Researcher: A tryptophan sits in a loop beside the helices of this site on osmotically inducible protein Y. Our binder is an antibody Fv.

The target is: MKWDTAIPSDAVKAKVEKGWVTLTGEVDWHYQQDATAYDVRGLWGVVGVSNEITIKPRPNTSKIRDDIIVALDRSWFDPATINVTAQGGKVKLTGNVKSWYERDEATAAAWAAAGTTNVENDIAVI

The starting design is: VH: QVQLVQSGAEVKKPGASVKVSCKAFGYNFIYYHIHWVRQAPGQGLEWVGWILPMSGLTNYAQKFQGRVTMTRDTSISTAYMELSRLRSDDTAVYYCARLDYYTAGFDIWGQGTMVTVSS VL: DIQMTQSPSSVSASVGDRVTIACRASESKRNKFNWYQQRPGKAPQLLIYAASNLHSGVPSRFSGSGSGTDFTLTINSLQPEDFATYYCQQLASPSSTFGGGTKLEIK

Co-folded model of the target and the binder:
């Protein structure tokens, strides 16, 4: 199994049954969780992937929220009506934007923050 | 190491198409815009457009509307820009760049791909 | 699309000089204004973001200022490595525009 060099080699385990791959373990960042599933999904004989890799919890949830608020404030769209809450690595976005691409931008910004493990985007497009 | 690596130089005839690739390393490709910027020899930077790999949504500069198509393959962290109906004034270095959320700037650039259009 | 007017198009200066480069956007929008440095044969590099913030690793002799439609880049004591082309950029969703560039040449 070829691994992305961004992922610690001993952090992830794979279980294979009839072409179905279940990934387990713990990584530091969401991109590592995604990269592992992408690497496995491309292998010959794989019919499906269950990505059960977890992201290590961060001790400071206010930093996750603050980092996302800074990113939205500096973003190239108007974030004036977006509210961010975070509990552990679980991020919830609420408020309003004027377009679907701004809604997607907010989701992407939230996932880009260190320590995000889940994003619930409840932003309305008006 | 965070980087963008582009495909090699291309020589094309007028009327042909070119497809340039941009492979991302060291970060989560799907959450960051890839912008495309070109530079004709001796000229300034010209913005072509962007793709957000997460959704596949694109936006193109009006000058290129109808001739450019941006796509991606998320399984290999690669963005593509295809320019059709090439003409000599499309001769340029084509760059891909990542839009960073913290700075709202292009913080990582590919090395550039020279596209030469000549008879 | 927003139009960007960057001036001067070129400037000759000596090591140690102070140089100011100006950029004007056709519209004031809720957007970000950036500066890039491009050395010969290289890709551009982010220099200044959000009008006045130095990108990581950029020397303090560089500074940016401005708001609305008028922005400037200042280099306070030119070094040999500063002879390059400089571009302003307005990043205003869903589009972006670069200025025409300013080539800084050794006198």
């Amino acid at each position: 199994m070829k691994w992305d060099t961004a992922i610690p080699s001993d952090a992830v385990k794979a279980k294979v049954e009839k072409g179905w791959v279940t990934l387990t373990g713990e990584v530091d960042w969401h991109y590592q969780q995604d990269a592992t599933a992408y690497d496995v999904r491309g292998l010959w004989g794989v019919v499906g992937v269950s990505n059960e890799i977890t992201i290590k919890p961060r001790p400071n949830t206010s930093k996750i929220r603050d980092d996302i608020i800074v990113a939205l404030d500096r973003s190239w769209f108007d974030p004036a009506t977006i509210n961010v809450t975070a509990q552990g690595g679980k991020v919830k976005l609420t408020g309003n934007v004027k377009s679907w691409y701004e809604r997607d931008e907010a989701t992407a910004a939230a996932w880009a923050a260190a320590g995000t493990t889940n994003v619930e985007n409840d932003i309305a497009v008006i | 190491q965070v980087q963008l690596v582009q495909s090699g130089a291309e020589v094309k005839k007028p009327g042909a198409s070119v497809k340039v690739s941009c492979k991302a390393f060291g970060y989560n490709f799907i959450y960051y815009h890839i912008h495309w910027v070109r530079q004709a020899p001796g000229q300034g930077l010209e913005w072509v457009g962007w793709i957000l790999p997460m959704s596949g949504l694109t936006n193109y500069a009006q000058k290129f509307q109808g001739r450019v198509t941006m796509t991606r393959d998320t399984s290999i962290s690669t963005a593509y820009m295809e320019l059709s109906r090439l003409r000599s004034d499309d001769t340029a270095v084509y760059y891909c760049a990542r839009l960073d959320y913290y700075t709202a700037g292009f913080d990582i650039w590919g090395q550039g791909t020279m596209v030469t259009v000549s008879s | 699309d927003i139009q960007m007017t960057q001036s001067p198009s070129s400037v000759s200066a000596s090591v140690g000089d102070r140089v100011t480069i100006a950029c004007r956007a056709s519209e004031s929008k809720r957007n970000k204004f950036n500066w890039y440095q491009q050395r010969p044969g290289k890709a551009p590099q982010l220099l200044i973001y959000a009008a006045s913030n130095l990108h990581s690793g950029v020397p303090s002799r560089f500074s940016g200022s401005g708001s609305g439609t008028d922005f400037t880049l200042t280099i306070n004591s030119l070094q040999p490595e500063d002879f390059a082309t400089y571009y302003c950029q307005q990043l205003a969703s869903p589009s972006s525009t670069f200025g025409g560039g300013t080539k800084l040449e050794i006198k």

Modeller: That tryptophan is W76. The neighbouring helices present small side chains such as A71 and A112 among the charged R74, D104 and E105. Target residues have no prefix, H: and L: mark the binder's heavy and light chains, and numbering is sequential along each. All structures and binding changes here are computed, not measured.

Researcher: At the start, H:L52 rests against D104, and L:R30 grazes W76 and D78. What happens to binding with H:L52Y/L:R30Y?

Modeller: It is predicted to get much weaker, so the start remains our baseline, the best design so far. No reliable pose emerges. A bulky ring may crowd the interface, but neither swap can be singled out.

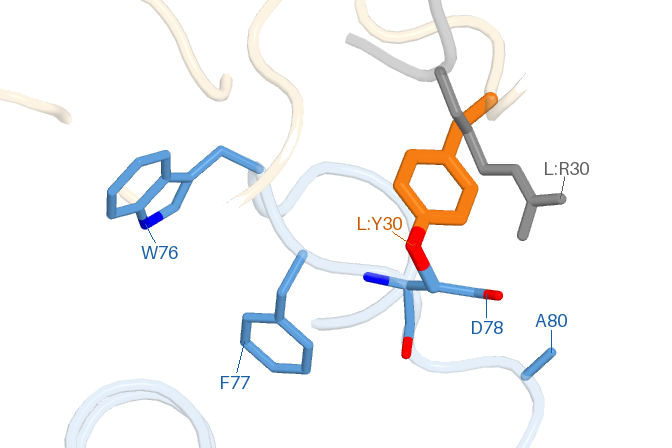
L:R30Y near W76 and D78, with the old side chain gray, the new one orange and target residues blue. Dashes in these pictures mark polar contacts in a single prediction; a bond that most other predictions lack is treated as absent in the text.

Researcher: H:Y102, in CDR-H3, lies against V70. Assess whether H:Y102W damages binding.

Modeller: It doesn't; predicted binding improves, and this becomes the baseline. The tryptophan covers V70, A71, A112 and A113 and hydrogen-bonds to the D67 backbone, while its own backbone bonds to R74. The larger ring probably bridges the small nonpolar side chains of both helices.

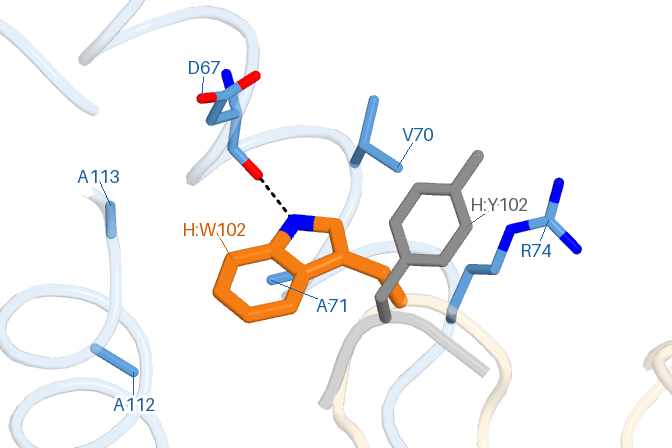
H:Y102W among D67, V70, A71, R74, A112 and A113.

Researcher: H:H33 contacts W76 and E105, while L:P94 brushes W76 and Y101. Does H:H33Y/L:P94L improve affinity?

Modeller: Yes, modelled affinity improves, and both swaps carry forward. H:Y33 sits against E105 and L:L94 against Y101. L:N31 gains a hydrogen bond to the D73 backbone as L:R30 loses one to the F77 backbone. Leucine may cover the Y101 ring better, though this step cannot apportion the credit.

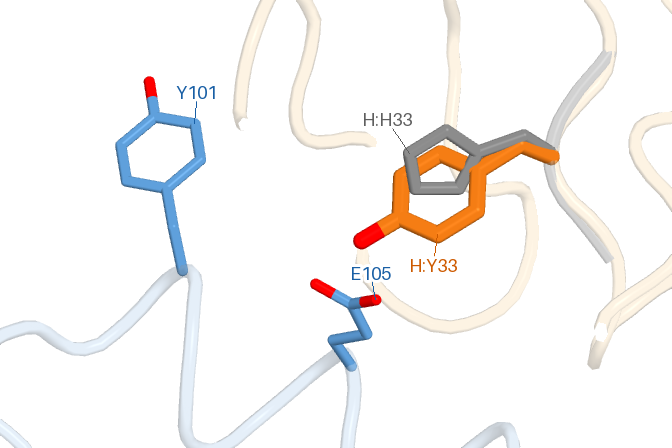
H:H33Y beside Y101 and E105, with the old binder overlaid on the new pose.

Researcher: L:K29, in CDR-L1, only just reaches W76. What happens if we go with L:K29I?

Modeller: Predicted binding improves greatly, giving a new baseline. The isoleucine makes no lasting target contact. The bond to the D73 backbone passes from L:N31 to L:K32, which stops packing against S75. Isoleucine may settle the loop's shape, but the contacts don't explain so large a gain.

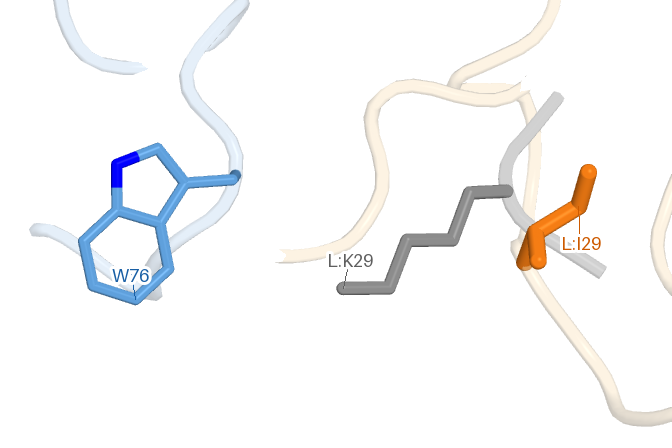
L:K29I with W76.

Researcher: The framework residue L:Y49 skims R74. Assess whether L:Y49D damages binding.

Modeller: It doesn't; computed binding is stable, and the baseline stays. The aspartate forms a salt bridge with R74, but the H:W102 backbone loses its bond to that arginine. The two effects may cancel.

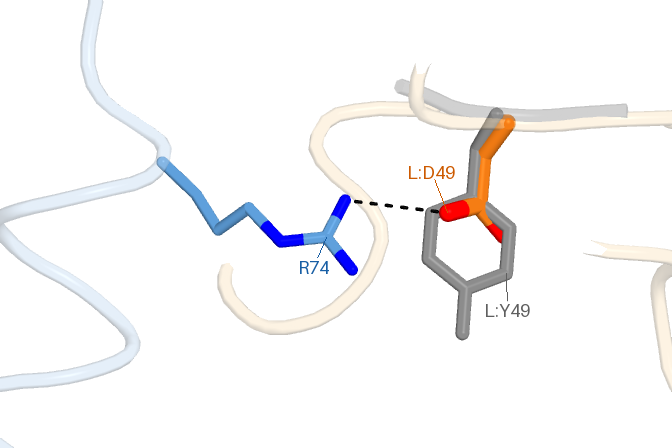
L:Y49D beside R74.

Researcher: H:W102 spans V70, A71, A112 and A113, with hydrogen bonds to D67 and R74. Tell me whether H:W102D improves affinity.

Modeller: No, predicted affinity drops sharply. Only the backbone bond to R74 survives. A short, charged side chain probably leaves the nonpolar patch uncovered, and may also repel D67.

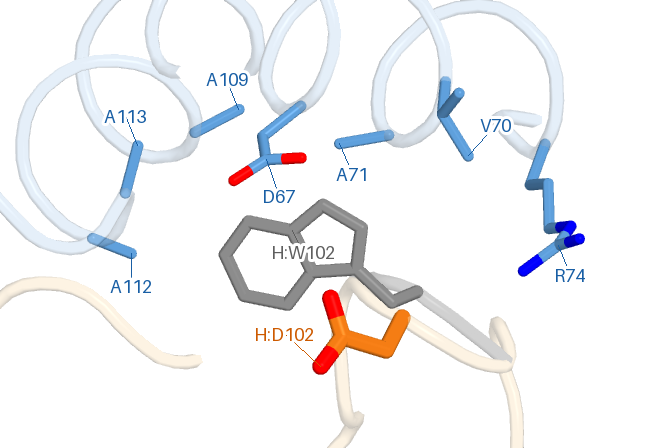
H:W102D among D67, V70, A71, R74 and A112.

Researcher: With H:W102 on that patch and L:S93 lightly touching W76, what happens with H:W102Y/L:S93G?

Modeller: Binding is expected to weaken. Tyrosine keeps only V70 and the backbone bond to R74, while glycine still brushes W76. The smaller ring is a likely cause, matching the earlier comparison, although glycine could also loosen CDR-L3.

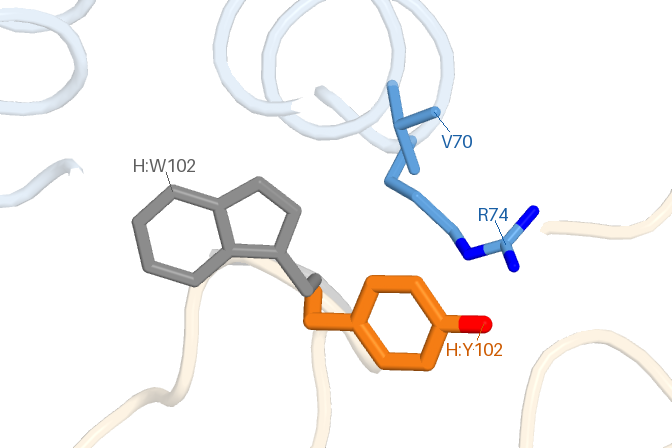
H:W102Y by V70 and R74, with the old binder overlaid on the new pose.

Researcher: L:L91, in CDR-L3, now makes only glancing contact with W76. Does L:L91F damage binding?

Modeller: It doesn't; modelled binding holds steady, and the baseline keeps leucine. Phenylalanine merely grazes R74 and W76, so its extra bulk seems to find little to pack against.

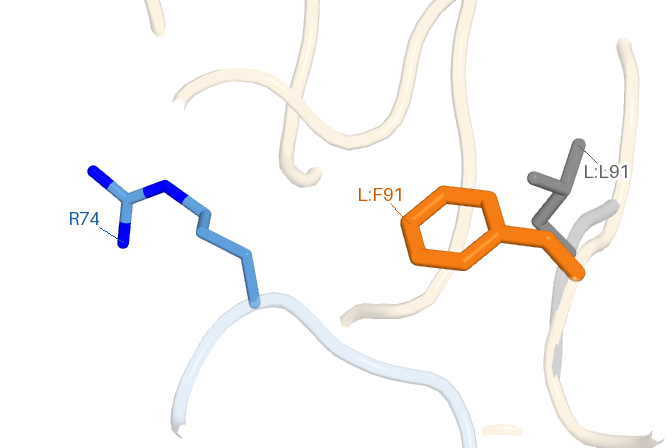
L:L91F near R74.

Researcher: H:L57, in CDR-H2, leans on Y101. Does H:L57R improve affinity?

Modeller: No, predicted affinity is about the same, so the swap isn't kept. Arginine lies along W100 and Y101 and forms a salt bridge with D104. The cost of desolvating and ordering a long, charged side chain may offset those contacts.

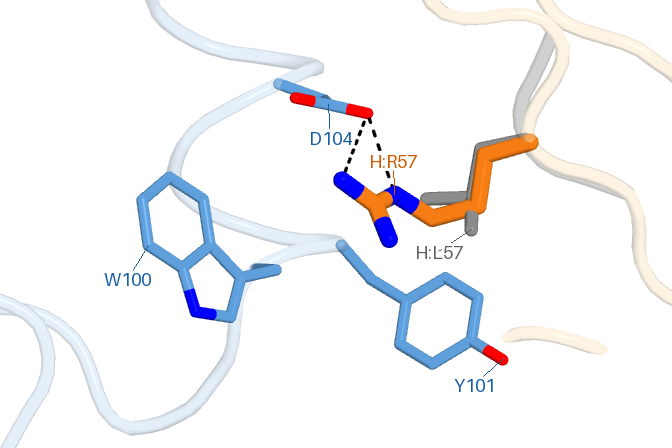
H:L57R with W100, Y101 and D104.

Researcher: H:Y33 rests on E105, and L:A92 skims W76. What happens with H:Y33H/L:A92S?

Modeller: Computed binding gets much weaker, and the pose shifts. Histidine hydrogen-bonds to E105 and joins H:L99 against W76, which the serine still skims. L:K32 loses its bond to the D73 backbone. The shift may weaken the light chain's hold, but this step alone can't say which swap is responsible.

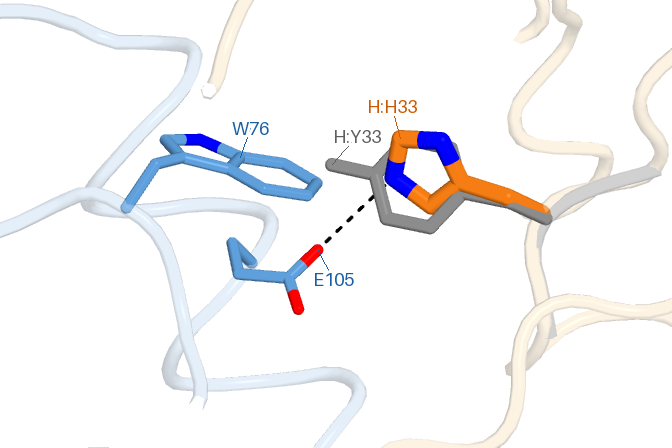
H:Y33H near W76 and E105, with the old binder overlaid on the new pose.

Researcher: L:S93, in CDR-L3, has only its slight contact with W76. Assess whether L:S93M damages binding.

Modeller: It does; predicted binding suffers. Methionine reaches W76, Y101, E102 and E105, but L:L94 loses the packing against W76 that it has in the baseline. It may be displacing a useful neighbour while pressing a nonpolar group against acidic residues.

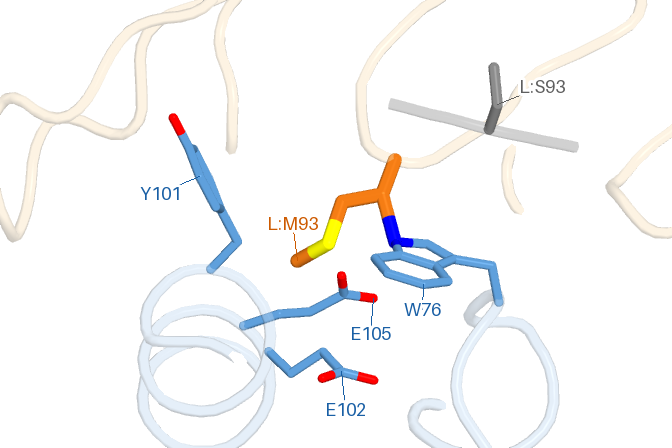
L:S93M among W76, Y101, E102 and E105, with the old binder overlaid on the new pose.

Researcher: Back to H:W102, lying across V70, A71, A112 and A113. Tell me whether H:W102R improves affinity.

Modeller: No, modelled affinity drops. Arginine retains just the backbone bond to R74 and forms no salt bridge with nearby D67. Length apparently cannot replace a broad nonpolar ring here.

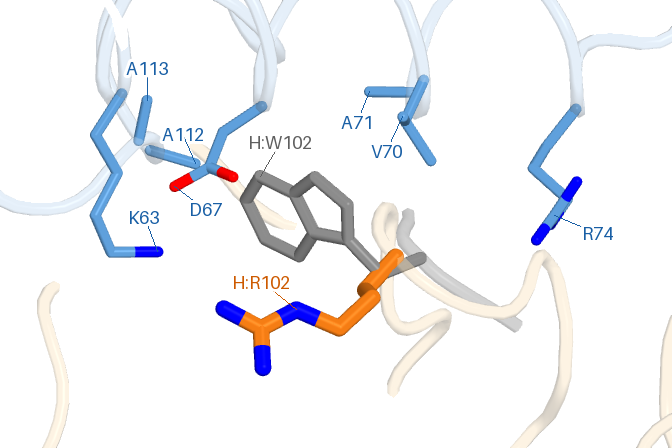
H:W102R among K63, D67, V70, R74 and A112.

Researcher: H:S55 hydrogen-bonds to D104, and L:L94 nestles against W76 and Y101. What happens if we go with H:S55G/L:L94Y?

Modeller: Predicted binding falls steeply. Glycine loses the D104 bond, while tyrosine keeps both aromatic partners and bonds to E102. Elsewhere, H:N28 meets Y31, H:Y31 bonds to H30, and H:S75 meets Y38. The missing serine hydroxyl or the bulkier ring could be at fault; the step doesn't separate them.

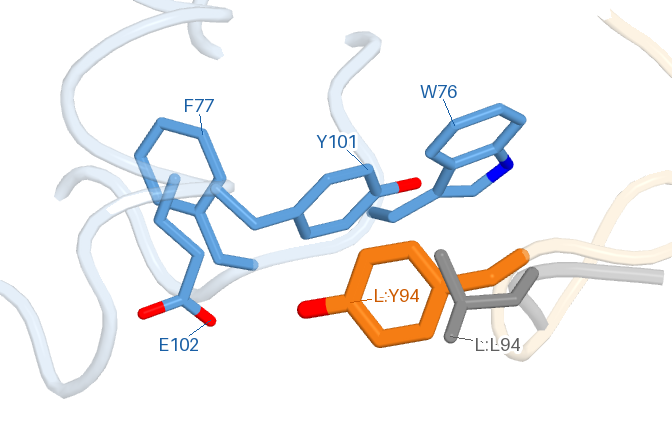
L:L94Y near W76, F77, Y101 and E102, with the old binder overlaid on the new pose.

Researcher: L:A92 hardly contacts W76. Does L:A92S on its own damage binding?

Modeller: It does; computed binding suffers badly. The serine has no stable target contact. L:K32 trades its bonds to the D73 and S75 backbones for packing against S75, and L:L94 comes off W76. Alanine probably helps position these light-chain loops. This swap could also account for the loss with H:Y33H/L:A92S, leaving the histidine's role unresolved.

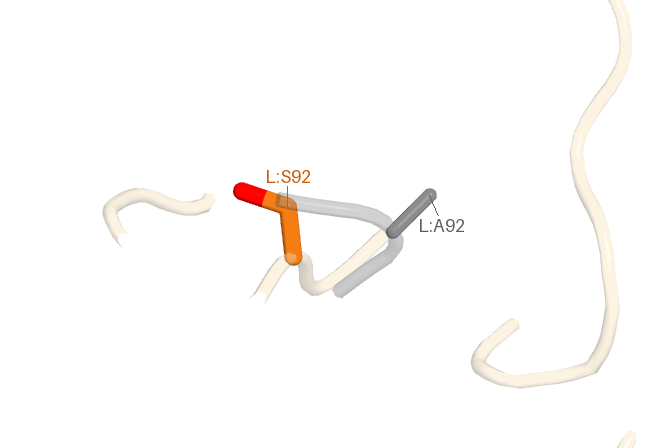
L:A92S, with the old binder overlaid on the new pose and no target residue close enough to draw.

Researcher: Take H:W102 on its patch around V70 and A112, and L:A92 at the edge of W76. Does H:W102K/L:A92I improve affinity?

Modeller: No, predicted affinity drops a long way, and there is no dependable pose to read contacts from. Other replacements at each position are also unfavourable, so both swaps may contribute.

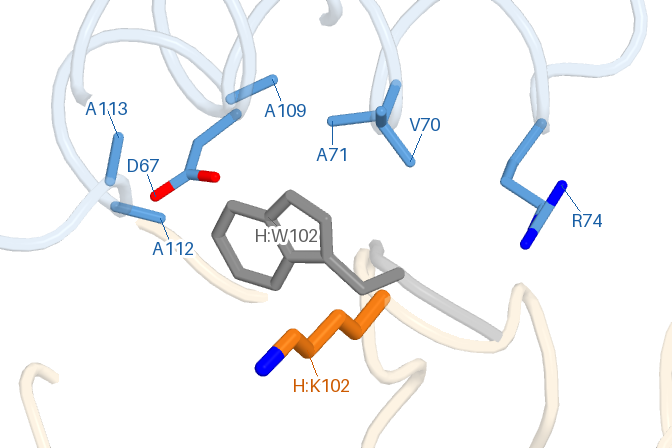
H:W102K laid onto the earlier design's pose, near D67, V70, R74 and A112.

Researcher: H:Y101, in CDR-H3, lies over A108, A109 and A112. What happens with H:Y101V?

Modeller: Binding is predicted to get much weaker. Valine touches only A71. H:W102 loses V70 and rests against D67 instead of bonding to its backbone. H:N28 gains contact with Y31, and H:Y33 a bond to E105. The tyrosine probably both covers the alanine surface and supports the neighbouring tryptophan.

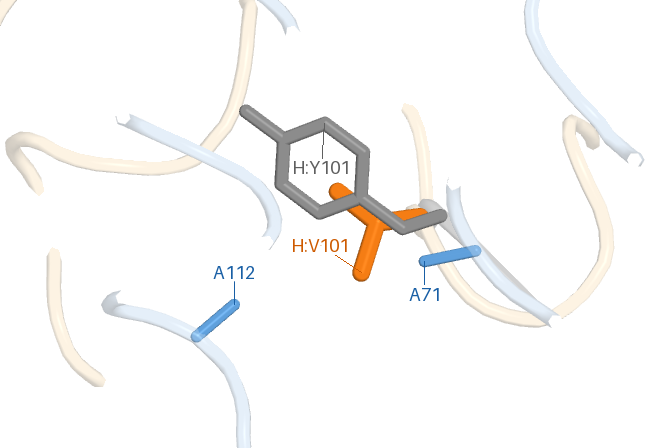
H:Y101V near A71 and A112, with the old binder overlaid on the new pose.

Researcher: Which design comes out best overall?

Modeller: The one carrying H:H33Y/H:Y102W/L:K29I/L:P94L. It is predicted to bind far better than the start, with a confidently modelled interface.

Its sequence is: VH: QVQLVQSGAEVKKPGASVKVSCKAFGYNFIYYYIHWVRQAPGQGLEWVGWILPMSGLTNYAQKFQGRVTMTRDTSISTAYMELSRLRSDDTAVYYCARLDYWTAGFDIWGQGTMVTVSS VL: DIQMTQSPSSVSASVGDRVTIACRASESIRNKFNWYQQRPGKAPQLLIYAASNLHSGVPSRFSGSGSGTDFTLTINSLQPEDFATYYCQQLASLSSTFGGGTKLEIK

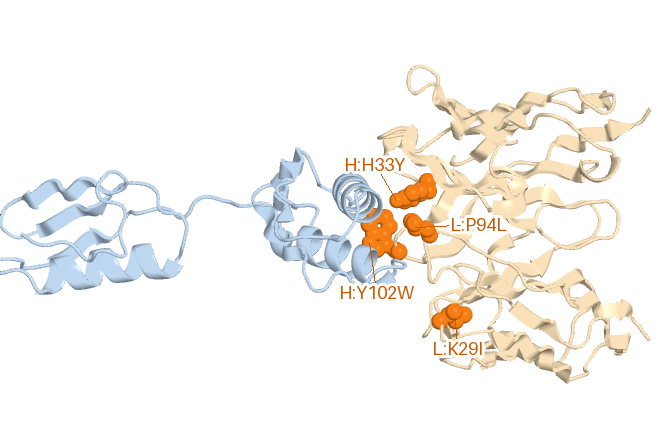
The final complex, with the target pale blue, the binder pale orange and side chains that differ from the start as orange spheres.

Researcher: What does this target want from a binder?

Modeller: The predictions favor large aromatics over the small nonpolar residues of its helices: tryptophan at H:102 and tyrosine at H:101, with H:Y31 and H:Y32 extending the cover. Around D104, the best design packs H:L52 and H:M54 and offers the H:S55 hydroxyl, though none is tested alone. H:Y33 against E105 and L:L94 against W76 and Y101 are favored as a pair.

Near the W76 loop, they favor isoleucine at L:29 and alanine at L:92, probably for loop shape, with L:K32 bonding to the target backbone from D73 to S75. They argue against charge at H:102, valine at H:101, serine at L:92 and methionine at L:93. Added salt bridges to R74 or D104 bring no clear predicted gain, so weigh each new contact against what it displaces.